Client: The target is a GNAT family acetyltransferase from Pseudomonadota: MRVADHCLAVADLWVMSDDDDHAVAFMGLTDNSIDSLFVSPAHAGKGIGRQLVEHARSLAGPLMVDVNEQNLPAVGFYGRLGFRVTGQSERDNDGRPHPLLHMAMV

The starting design is a 64-residue minibinder: PLYPISRVGGSPEIRALLPRLREARRQLPRGQGESPLSDEEEAALAEALRILTEIIRVMKAEAQ

Here is the predicted structure of the unmutated complex.
Amino acid sequence: MRVADHCLAVADLWVMSDDDDHAVAFMGLTDNSIDSLFVSPAHAGKGIGRQLVEHARSLAGPLMVDVNEQNLPAVGFYGRLGFRVTGQSERDNDGRPHPLLHMAMV
Amino acid sequence: PLYPISRVGGSPEIRALLPRLREARRQLPRGQGESPLSDEEEAALAEALRILTEIIRVMKAEAQ
């Protein structure tokens, strides 16, 4: 029972705050899959997104993420962090016609 | 600072905030990273961050 005893409070959301406890970014993480990652535009360009991804990698090893294929800036963001396209689907998890690229760290 | 938030381990006060956070997050695109958002998406993000700020402050108050 060793692993389960220490994983009961495993976070599924990680929040970055400034020094005044204002949340400026967050990441949803399930196993090794990034569910969501957002950074306040006011704090863009400060490496916060990279910090969140590096944190997730330290916890879960090589990561995965699904990105709308039309969202080229997001594809570029993850590409610069070592993710590569590994597949795609023509519908998202809700069945809507929003094609997704599956990206994973290699 | 980086704060962990869990749907299971939070206090009743924090868990009461989670439905509002879930609703705000539902309006956001999947896997966005640091890519640009529309004005409507930025408003949804601002609401999510406001709720997360509240959660952090409750967590810190409860840890005292």

How does it sit?

Consultant: Every structure and outcome here is computed, not measured. The binder's opening strand pairs with the target's backbone between Asp12 and Ser17. Its central loop crosses target Phe38, while its second helix lays Leu45, Leu49 and Leu52 over a surface centred on target Phe26. This design is our first template.

Client: What does p.Leu52Arg do in that helix?

Consultant: It scores far below the template. Arginine still touches target Val15 and Phe26, as leucine does, but putting a charge against these hydrophobic residues is probably costly.

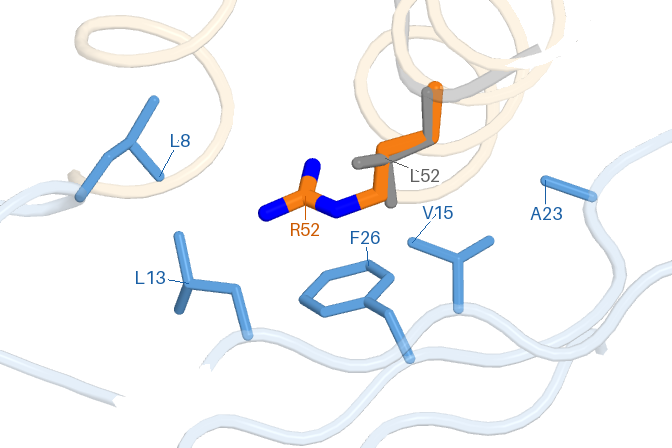
p.Leu52Arg near target Val15 and Phe26, with the old side chain gray, the new orange and target residues blue. Here and below, any dashes link polar atoms that lie close in one sampled model; the discussion ignores those that don't recur across predictions.

Client: And p.Pro1Gly+p.Leu2Ile, at the N-terminus?

Consultant: The pair scores about level, so the template stays. Gly1 keeps the backbone pairing with target Ser17. Ile2 retains leucine's packing on target Trp14, Met16 and His55 and adds target Leu52, without evident benefit.

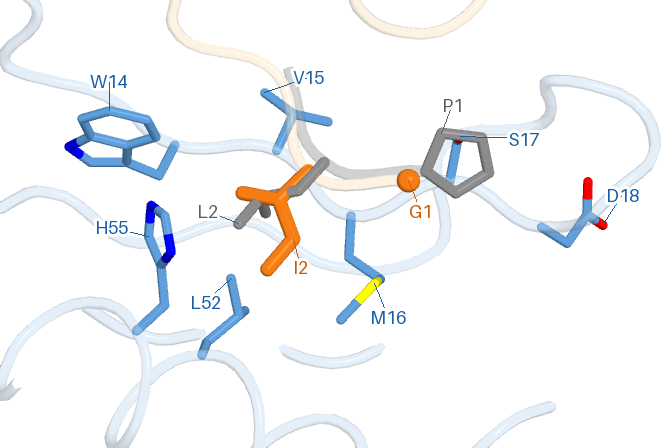
p.Pro1Gly+p.Leu2Ile beside target Trp14, Met16, Ser17 and His55.

Client: What about p.Gly31Tyr+p.Leu52Ile?

Consultant: Again, little changes in the score. Loop position 31 only grazes the target with either residue. Ile52 keeps target Val15 and Phe26 and adds Ala23, consistent with a hydrophobic preference there.

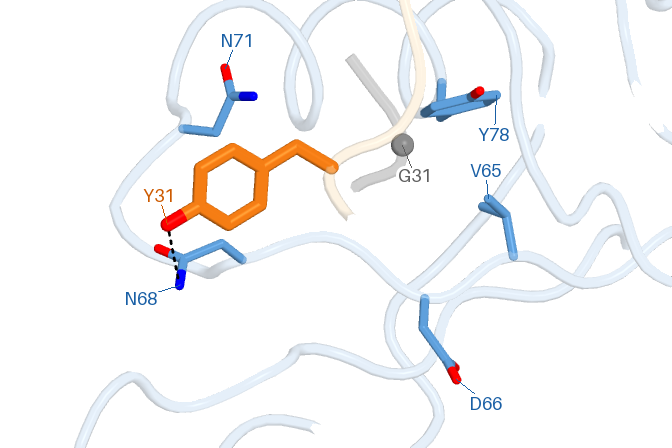
p.Gly31Tyr near target Asp66, Asn68 and Tyr78.

Client: How does p.Arg25Lys fare in the first helix?

Consultant: It is about as likely to bind, by the model. Lysine still rests on target Phe26 but loses arginine's hydrogen bond to target Ser36, which therefore seems dispensable.

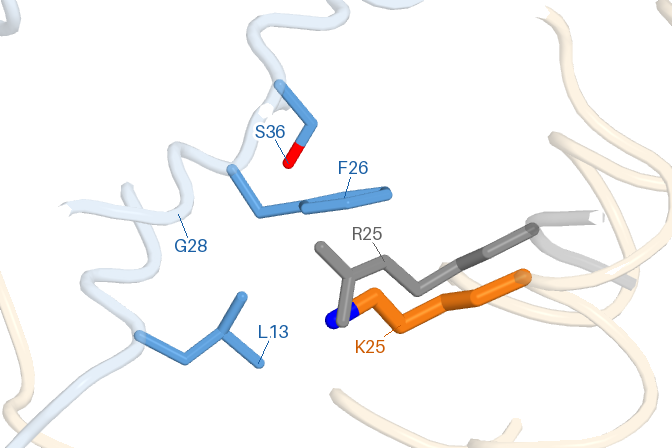
p.Arg25Lys with target Phe26 and Ser36.

Client: And p.Pro1Ser?

Consultant: It scores much the same. Both residues pair with target Ser17 through the backbone, which needs no particular side chain.

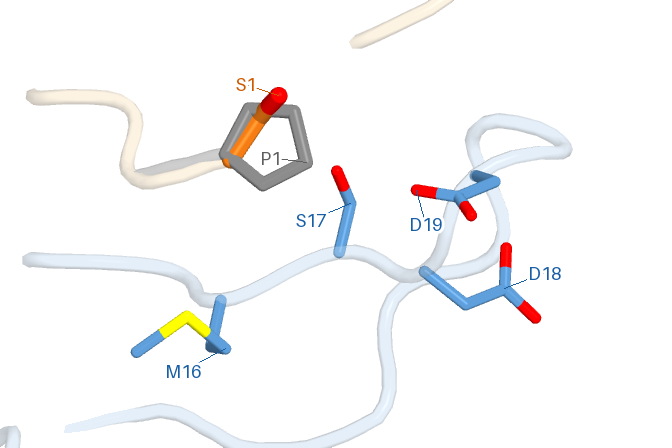
p.Pro1Ser beside target Ser17 and Asp18.

Client: What happens with p.Gln32Leu in the central loop?

Consultant: This design also scores level. Leucine preserves the packing on target Phe38 and exchanges glutamine's hydrogen bond to target Asn71 for a backbone bond to target Leu37, apparently an even trade.

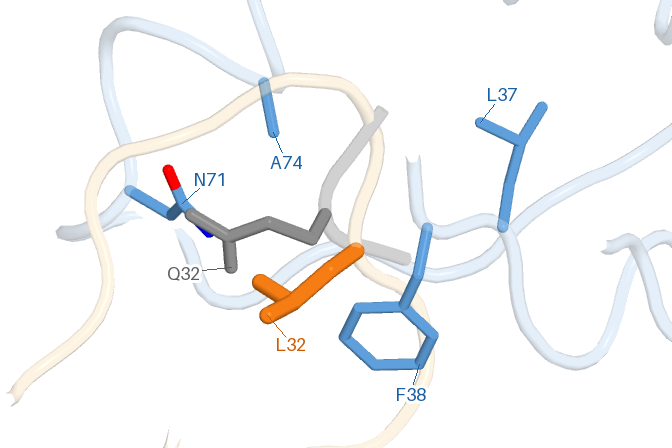
p.Gln32Leu among target Leu37, Phe38 and Asn71.

Client: What about p.Ser6Arg in the strand?

Consultant: It scores above the template and replaces it. Serine only brushes the target around Asp12, whereas Arg6 pairs with the backbone of target Val15 and hydrogen-bonds to Ser17. The strand shifts register: binder Pro4 takes over from Pro1 opposite target Ser17, and Ile5 displaces Leu2 from target Trp14 and Met16. Binder Tyr3 now reaches target Met16, Asp18 and Ile48. The gain may come from this whole realignment.

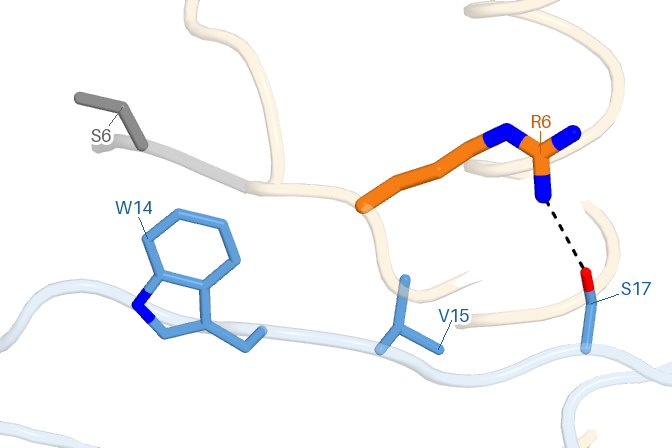
p.Ser6Arg near target Trp14, Val15 and Ser17, with the old binder laid onto the new pose.

Client: On that template, what does p.Pro4His+p.Ile5Glu do?

Consultant: It is less likely to bind, by the model, and is dropped. Pro4's pairing with target Ser17 disappears, as does Ile5's packing on target Trp14, Met16, Gln51, Leu52 and His55. Neither replacement holds a steady contact. Glutamate plausibly suits that largely hydrophobic patch poorly, though the two substitutions cannot be separated.

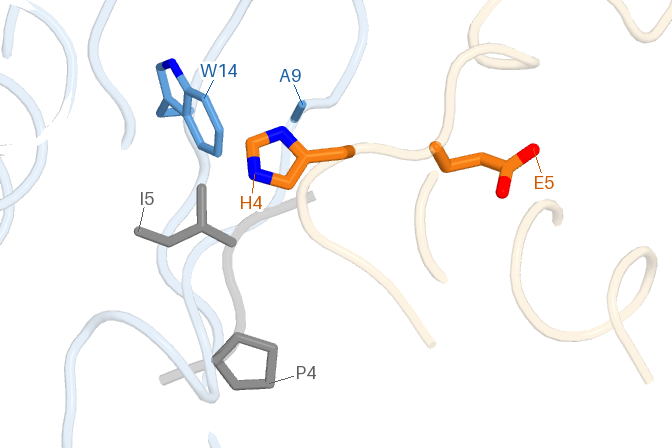
p.Pro4His+p.Ile5Glu with target Ala9 and Trp14, the old binder overlaid on the new pose.

Client: And p.Tyr3Asn?

Consultant: The score hardly moves. Tyrosine's broad packing, including target Met16, Val24 and Ile48, gives way to hydrogen bonds with target Ser17 and the Asp18 backbone. These polar contacts may compensate for the lost ring.

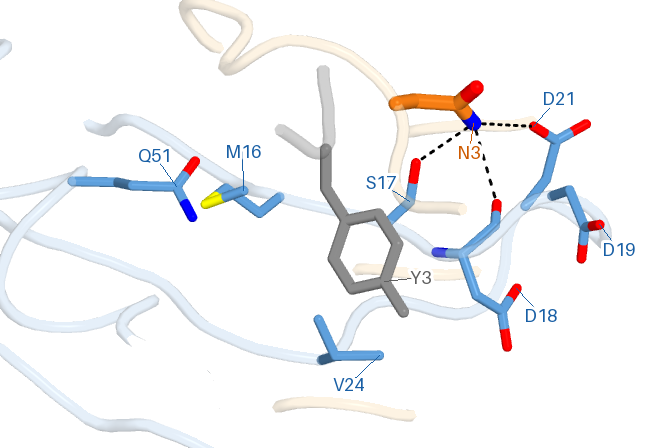
p.Tyr3Asn near target Met16, Ser17, Asp18 and Val24.

Client: How about p.Arg7Ile?

Consultant: It scores on a par with the template. Arginine's salt bridge to target Asp12 and packing on Trp14 are replaced by packing on target Leu13, and binder Pro1 returns to target Ser17. The bridge appears optional.

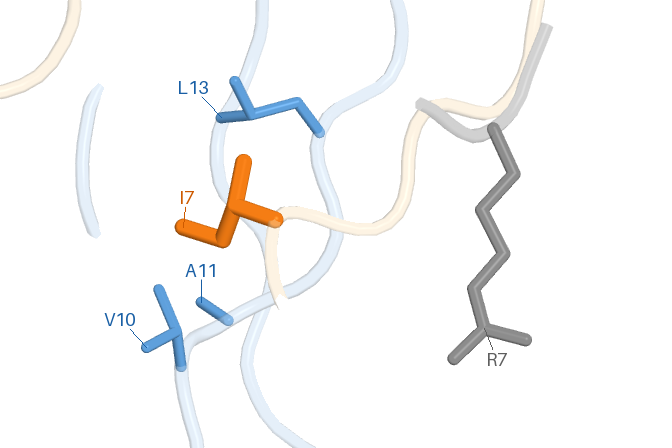
p.Arg7Ile near target Val10, Ala11 and Leu13, with the old binder superposed on the new pose.

Client: What comes of p.Tyr3Ala+p.Lys60Trp?

Consultant: That design falls far below the template in score. Ala3 keeps none of tyrosine's contacts, and Trp60 only skims target Asp21, lysine's salt-bridge partner. The pose shifts, pulling binder Ile5 off target Trp14 and Met16. Alanine offers neither tyrosine's surface nor asparagine's polar group, which may loosen the strand, but tryptophan could contribute too.

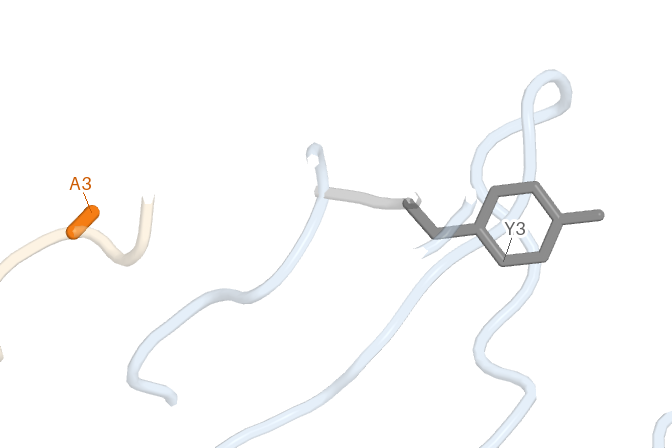
p.Tyr3Ala, with the old binder laid onto the new pose and no target residue close enough to draw.

Client: And p.Pro1Ser+p.Leu21Tyr?

Consultant: By the model, this one is more likely to bind, and it becomes the template. In the first helix, Leu21 scarcely reaches target Leu13, while the larger Tyr21 packs against both Leu13 and Phe26. Ser1 makes no steady contact, and binder Arg30 gains a salt bridge to target Asp66. Since p.Pro1Ser alone was neutral on an earlier template, fuller hydrophobic coverage by tyrosine is the likelier explanation, though it is not tested alone.

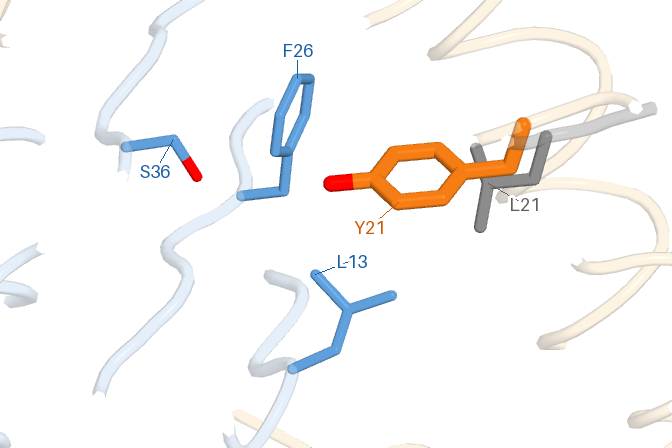
p.Leu21Tyr with target Leu13, Phe26 and Ser36.

Client: What does p.Lys60Glu do in the second helix?

Consultant: It scores about the same. Lysine's salt bridge to target Asp21 becomes a close approach of like charges, and binder Arg30 loses its bridge too. The contacts do not explain this tolerance, but neither bridge looks essential.

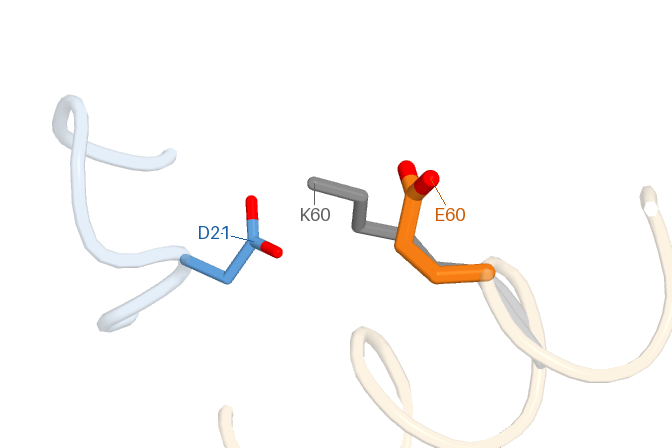
p.Lys60Glu beside target Asp21.

Client: And p.Arg15Tyr in the first helix?

Consultant: There is no real change in score. Neither side chain touches the target steadily, so the ring has little to contribute.

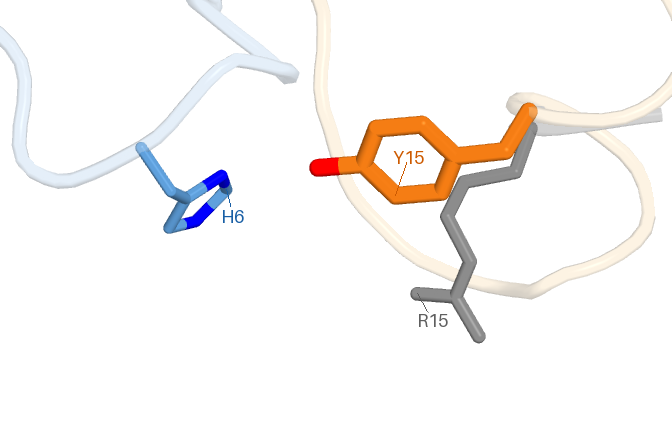
p.Arg15Tyr with target His6.

Client: What about p.Leu2Phe?

Consultant: The model rates it about equally likely to bind. Leucine packs on target Gln51, while phenylalanine merely brushes it. In this register, position 2 seems peripheral.

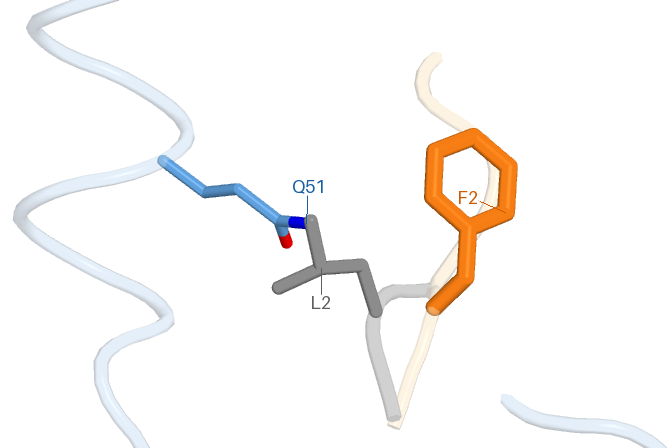
p.Leu2Phe near target Gln51.

Client: How does p.Leu49Tyr+p.Arg57Leu fare?

Consultant: It scores below the template, which is kept. Tyr49 retains leucine's packing on target Ala23, Val24, Phe26 and Ser40, and adds hydrogen bonds to the target backbone at Val24, Phe38 and Ser40. Leu57 rests on target Asp21 but forfeits arginine's hydrogen bonds to His22 and the Asp20 backbone. Leucine may suit that acidic loop poorly, or tyrosine may crowd its site; neither is isolated.

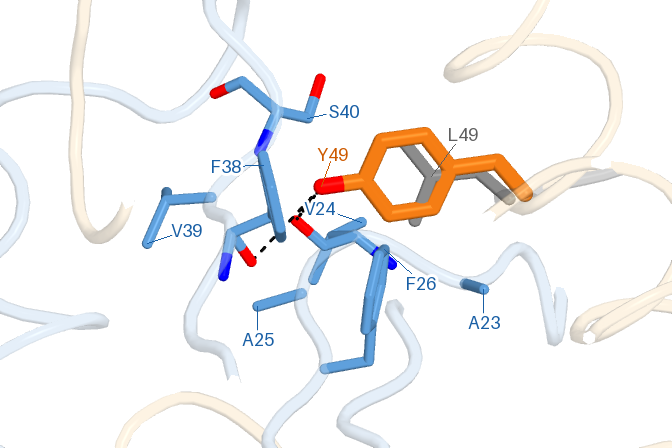
p.Leu49Tyr among target Ala23, Val24, Phe26, Phe38 and Ser40.

Client: Which design is best overall?

Consultant: The one carrying p.Pro1Ser+p.Ser6Arg+p.Leu21Tyr, which scores above the start and has a confidently predicted interface: SLYPIRRVGGSPEIRALLPRYREARRQLPRGQGESPLSDEEEAALAEALRILTEIIRVMKAEAQ

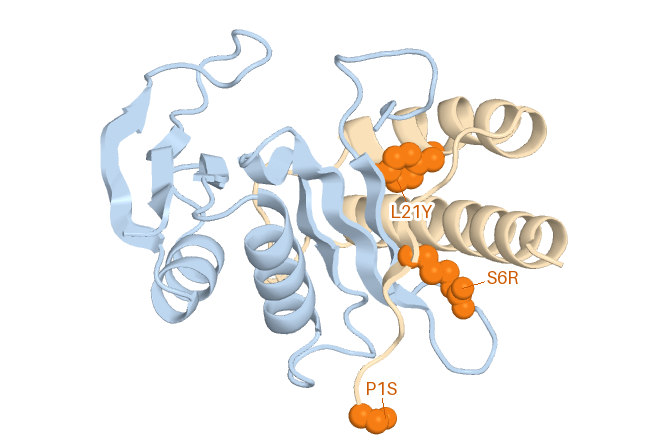
The whole final complex, target pale blue and binder pale orange, with side chains that differ from the start as orange spheres.

Client: So what does this target want from a binder?

Consultant: The predictions favor a strand paired along target Leu13 to Ser17, with arginine at binder position 6 and hydrophobic Ile5 against target Trp14 and Met16. Position 3 accepts tyrosine's packing or asparagine's hydrogen bonding.

They also favor covering target Phe26 and its neighbours with binder Tyr21, Leu45, Leu49 and leucine or isoleucine at 52. The central loop packs on target Phe38 and extends to Phe77, though most of its positions are untested. Binder positions 1, 2 and 15 are permissive, and individual salt bridges seem to matter little.

Above all, avoid arginine at 52. Be wary too of the paired substitutions that strip the strand's contacts at 3 to 5, and of combining a bulkier 49 with the loss of Arg57's hydrogen bonds.